# A nanobody against a Sphingomonas sigma-70 region 4 protein

The target is a sigma-70 region 4 domain-containing protein from an unclassified Sphingomonas, and the sequence used here may be just one domain of it.

Target sequence: MCNKISDTEALERIAAALESMPDWPRAVFVRHRFDDADYSTIAAELRISVKLVERHFATAMLHLHRAVFEDDQP

The binder is a nanobody, numbered sequentially along its chain rather than by an antibody scheme.

Starting sequence: QVQLVESGGGLVQPGGSLRLSCAASGFSGSILKMGWYRQAPGKQRELVARFILVRGPDYADSVKGRFTISGDNAKNTVYLQMNSLKPEDTAVYYCNADGISYGGGLTISDYWGQGTQVTVSS

This is the structural model for those sequences.
Amino acid sequence: MCNKISDTEALERIAAALESMPDWPRAVFVRHRFDDADYSTIAAELRISVKLVERHFATAMLHLHRAVFEDDQP
Amino acid sequence: QVQLVESGGGLVQPGGSLRLSCAASGFSGSILKMGWYRQAPGKQRELVARFILVRGPDYADSVKGRFTISGDNAKNTVYLQMNSLKPEDTAVYYCNADGISYGGGLTISDYWGQGTQVTVSS
């Protein structure tokens, strides 16, 4: 059996990570990537700074990175 | 290199049907959003339908009830079943994919196909 994760497995891990990550990172990620909102729009909608929006997005990306790479088992 | 391959366009009479398909290949990552936009002569490109990971399908109001998007996320493929076609559906239909690329770290990537012509004419 190959040790590399499949495309199906990667998508399942990303979907699970989106479901399990903290609410603010998830909301920012979804608004930005799924809804095509830019950071300033998200900041206005959530009534937080653009810097905090960027921090939440980075946190979301960290969760996704961990989901894809850190659980790379045989 | 990433390629989006569209197929299924053509000429049909009003009331007819077409099925479009789009497959992404060469992508080193995961596609999270995939679907279709269209552009008629003299108009801006507009969303038609897209499939979003976890959320499912999202449709423009003008096509709800007539078009159905489906797909296989594992195969990076999306289909658009177009029923009850009208002359105003005439446009070039573009496949779009947005996702996470793993090359050189984790980055966000957005790709477009070359388009397929759909013509609805009596």

The site on the target is largely helical. It brings together a nonpolar surface around Leu11, Ile14, Phe29 and Phe34, the charged residues Arg33, Asp35 and Asp36, and a stretch from Phe57 to Phe69. All structures and binding effects here are computed, and none has been tested experimentally.

## 1. S30L

In the model, S30L makes the binder less sticky toward the target. Ser30 in CDR1 only grazes the target's Ala10, Leu11 and Ile14, whereas leucine rests against Asp7, Ala10 and Leu11. The binder's Arg55 picks up target Phe34, but its Leu32 loses Ile14 and Phe34, and its Leu53 loses Ala15. Those losses may outweigh the gains, and the starting design stays.

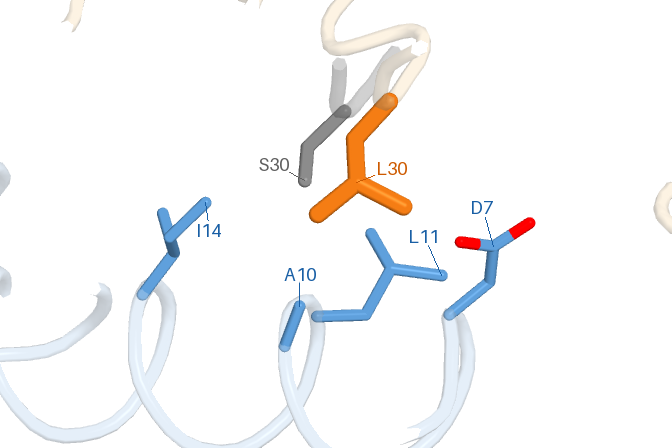
S30L beside target Asp7, Ala10, Leu11 and Ile14, with the old side chain gray, the new one orange and target residues blue. Only one of the repeated predictions is pictured each time, with dashes for its possible hydrogen bonds; the discussion ignores those that don't recur across predictions.

## 2. R55N+D98W

From what the model says, R55N+D98W likely diminishes binding severely. Beforehand, Arg55 in CDR2 forms a salt bridge with target Asp35, and Asp98 in CDR3 forms one with target Arg33. Both charges are removed, and the variant cannot be placed reliably. This design alone cannot apportion the blame.

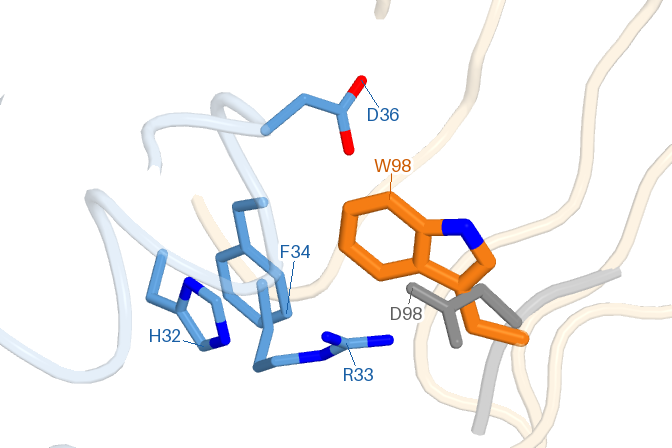
D98W, with the variant laid onto the earlier pose, near target His32, Arg33, Phe34 and Asp36.

## 3. L53I

The L53I variant's affinity is estimated to be close to that of the best design so far. Leu53 in CDR2 lies against the target's Leu11 and Ala15, while isoleucine keeps only Leu11. The Ala15 contact seems dispensable here, and leucine stays.

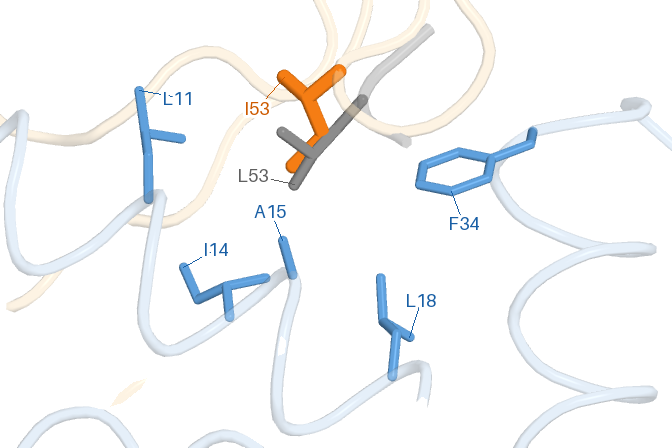
L53I among target Leu11, Ile14, Ala15, Leu18 and Phe34.

## 4. L53Y

Against the best design so far, L53Y is predicted to leave binding essentially unchanged. Tyrosine also holds target Leu11 and gives up Ala15. Elsewhere, the binder's Val54 reaches Phe34 and its Ile100 reaches Ile14. There is apparently room for a ring but no net reward, so it is not adopted.

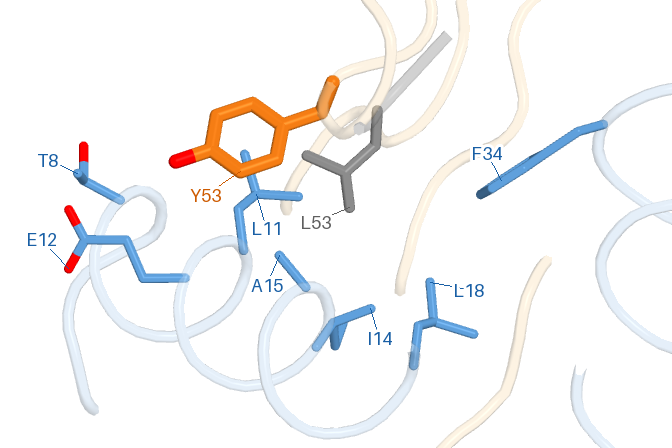
L53Y with target Leu11, Ile14, Ala15 and their neighbors.

## 5. D58N+I108T

As for D58N+I108T, the modeled binder ends up binding about as well as before. Position 58 in CDR2 makes no lasting contact as either residue. In CDR3, Thr108 touches target Arg33 and Met61 just as isoleucine does, which suggests that a smaller, more polar side chain can serve. Neither mutation is kept.

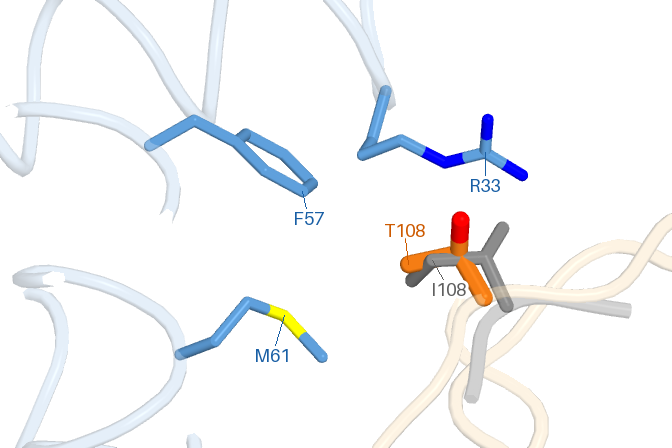
I108T next to target Arg33, Phe57 and Met61.

## 6. L53R

With L53R, the binder is predicted to hold the target about as tightly. Arginine keeps target Leu11, loses Ala15 and adds a salt bridge to Asp7. The binder's Ser30 also hydrogen-bonds to Asp7, while its Arg50 touches Asp35 and its Val54 touches Phe34. These additions bring no clear benefit, and leucine stays. Every residue tried at 53 reaches Leu11, which may be all this position needs to do.

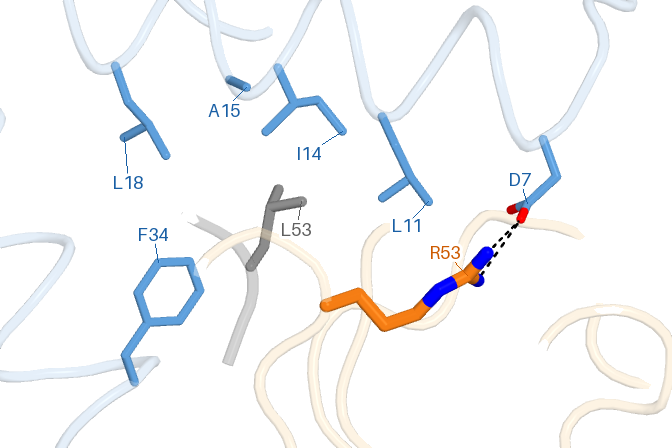
L53R near target Asp7, Leu11, Ile14 and Ala15.

## 7. L32W

In the model, L32W makes the binder stickier toward the target. Leu32 in CDR1 sits against the target's Ile14, Phe29 and Phe34. Tryptophan retains these and extends to Arg33, its broad ring probably covering this aromatic, nonpolar patch more fully. This becomes the best design so far.

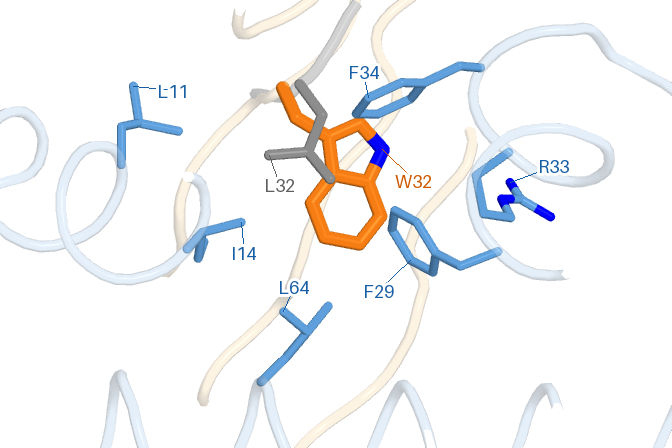
L32W against target Ile14, Phe29, Arg33 and Phe34.

## 8. S30R

The model suggests that S30R sharply diminishes binding. In the Trp32 background, the binder's Ser30 touches target Leu11, but with arginine no dependable pose emerges. A long, charged side chain may sit badly against this mostly nonpolar helix face despite the nearby Asp7, though no contacts are available to confirm that. Serine stays.

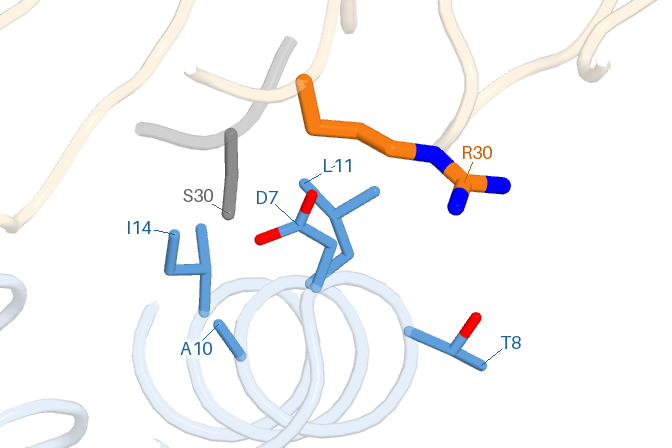
S30R near target Asp7, Thr8, Ala10, Leu11 and Ile14.

## 9. R55S

The R55S variant's affinity is estimated to be lower than that of the best design so far. The salt bridge from binder Arg55 to target Asp35 disappears, and serine finds no stable partner. The binder's Arg50 takes up Asp35 and its Tyr102 touches Ala10, while its Trp32 loses target Arg33. The substitute bridge apparently does not make up the difference, so Arg55 is retained.

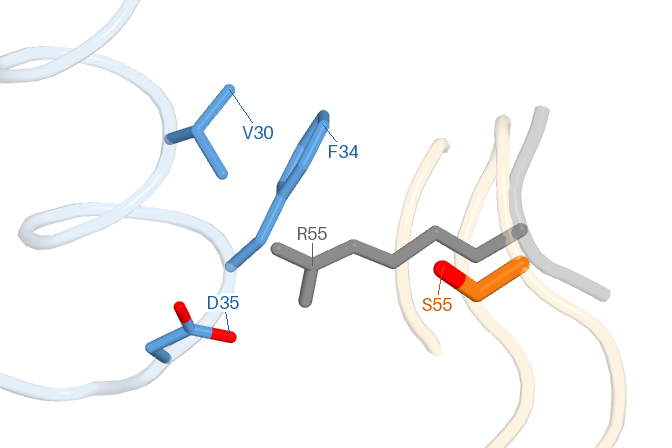
R55S beside target Val30, Phe34 and Asp35.

## 10. D98Y

Against the best design so far, D98Y is predicted to give a much poorer binder. Tyrosine cannot reproduce the salt bridge from binder Asp98 to target Arg33, and the model settles on no convincing complex. Either lost charge or added bulk could be responsible, and the mutation is dropped.

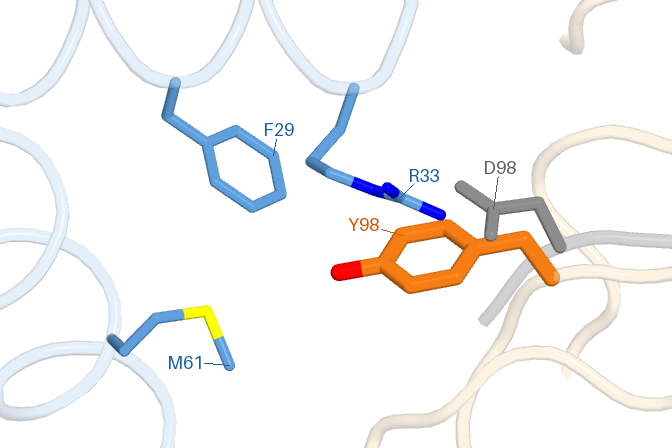
D98Y near target Phe29, Arg33 and Met61.

## 11. D98I

As for D98I, the binder again ends up binding far worse in the prediction. Isoleucine is much smaller than tyrosine, yet it too leaves the pose unresolved. Every replacement tried at 98 removes the carboxylate facing target Arg33, so the lost salt bridge is the simplest explanation. Aspartate stays.

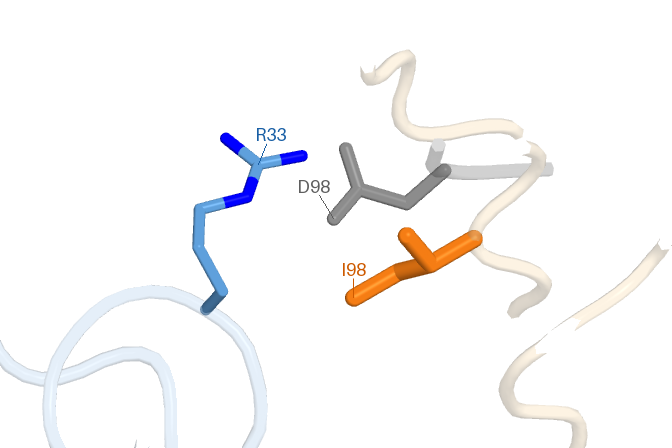
D98I facing target Arg33.

## 12. K33W

With K33W, the modeled binder appears to bind far less tightly. Lys33 in CDR1 hydrogen-bonds to the backbone of target Arg33, lies against Phe34 and forms a salt bridge with Asp36. Tryptophan yields no reliable pose, plausibly because a rigid, neutral ring cannot replace a flexible chain with a charged tip. Lysine is kept.

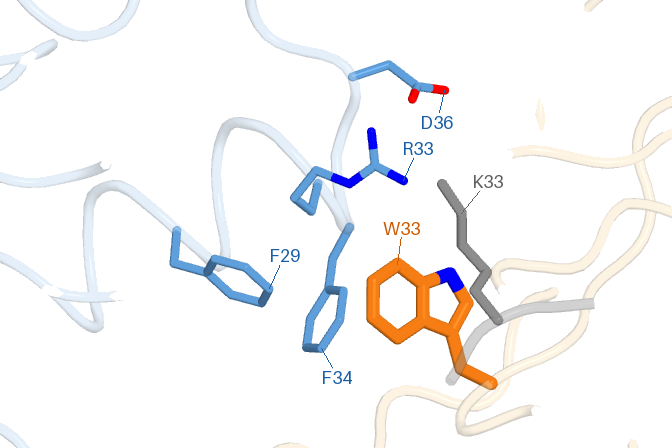
K33W among target Phe29, Arg33, Phe34 and Asp36.

## 13. L106W

L106W is predicted to make the binder stickier. Leu106 in CDR3 contacts the target's Met61, Leu64, His65 and Phe69. Tryptophan keeps these, adds Val68 and hydrogen-bonds to the Met61 backbone, while the binder's Ile100 also reaches Met61. A large ring bearing a hydrogen-bond donor seems well matched to this helix face. The best design so far now carries L32W+L106W.

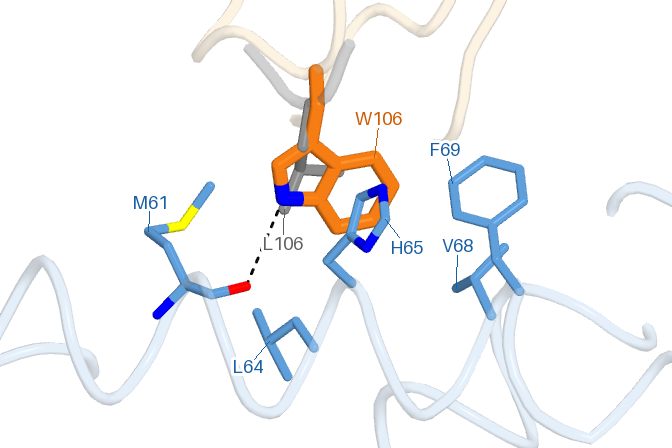
L106W against target Met61, Leu64, His65, Val68 and Phe69.

## 14. S30L+I108P

From what the model says, S30L+I108P likely enhances binding, and both mutations are carried forward. The binder's Leu30 extends serine's contact with target Leu11 to Asp7 and Ala10. Its Pro108 meets the same Arg33, Phe57 and Met61 as isoleucine, and its Ile100 loses Met61.

S30L alone was unfavorable in the starting design, but this time the binder's residue 32, now tryptophan, keeps its contacts. Proline may also stiffen CDR3. Neither mutation is tested alone in this background, so neither can claim the gain.

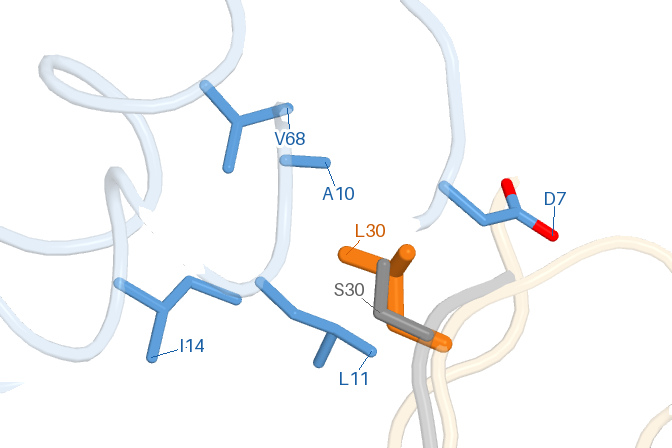
S30L with target Asp7, Ala10, Leu11, Ile14 and Val68.

## 15. W106L

The W106L variant's affinity is estimated to be far below that of the best design so far. Leucine keeps target Met61 and His65 and picks up Leu62, but loses Leu64, Val68, Phe69 and the backbone hydrogen bond. The binder's Leu30 gains Ile14 and Val68, its Trp32 gains Met61, and its Leu53 loses Ala15. This rearrangement apparently cannot replace what the indole ring provides, so Trp106 stays.

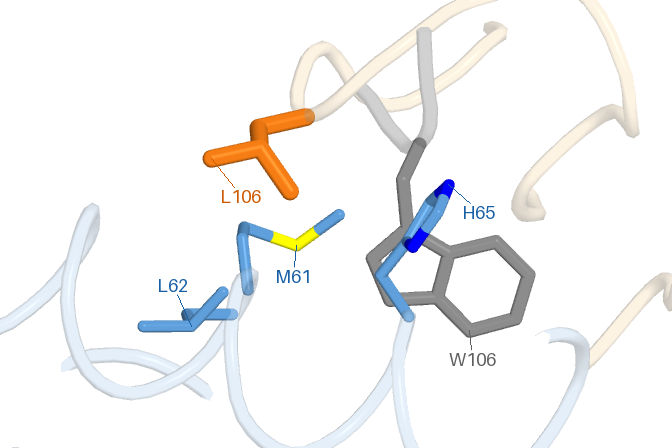
W106L, with the old binder laid onto the new pose, near target Met61, Leu62 and His65.

## 16. K33R+W106L

Against the best design so far, K33R+W106L is predicted to give a much poorer binder. Arginine at binder position 33 preserves the Asp36 salt bridge and the hydrogen bond to the target's Arg33 backbone, but loses lysine's packing and backbone hydrogen bond with Phe34. Leu106 again touches only Met61, Leu62 and His65.

The pose shifts, with binder Leu30 trading Asp7 and Leu11 for Ile14 and Val68, and binder Trp32 trading Ile14 for Met61. W106L alone already causes a large predicted loss, so the effect of K33R remains unclear. Neither is kept.

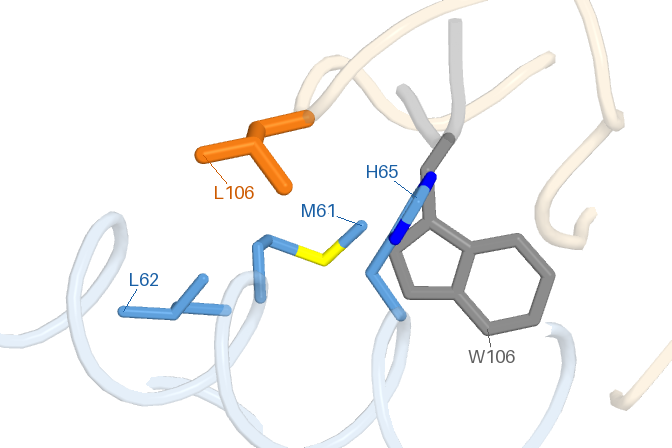
W106L in the double mutant, with the old binder laid onto the new pose, near target Met61, Leu62 and His65.

## What this target wants from a binder

The best design overall is design 14, carrying S30L+L32W+L106W+I108P. It is predicted to bind far better than the starting nanobody, with a confidently modeled interface.

Final sequence: QVQLVESGGGLVQPGGSLRLSCAASGFSGLIWKMGWYRQAPGKQRELVARFILVRGPDYADSVKGRFTISGDNAKNTVYLQMNSLKPEDTAVYYCNADGISYGGGWTPSDYWGQGTQVTVSS

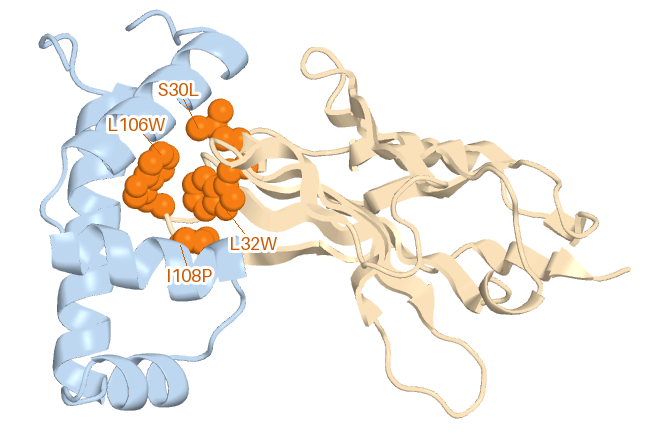
The final complex, with the target pale blue, the binder pale orange and side chains that differ from the start as orange spheres.

The predictions favor large aromatic residues on the target's nonpolar surfaces: binder Trp32 against Ile14, Phe29 and Phe34, and binder Trp106 along the helix from Met61 to Phe69. They also favor complementary charges, with binder Asp98 facing target Arg33, Lys33 facing Asp36 and Arg55 facing Asp35. The binder's Arg50 and framework Tyr37 also engage Asp36, though neither was varied.

Leu30 and Pro108 are supported only as a pair, with both tryptophans present. Position 53 accepts aliphatic, aromatic or basic side chains, each reaching target Leu11. The predictions argue against removing the charges at binder positions 33, 55 and 98, placing arginine at 30, or shrinking Trp106 back to leucine.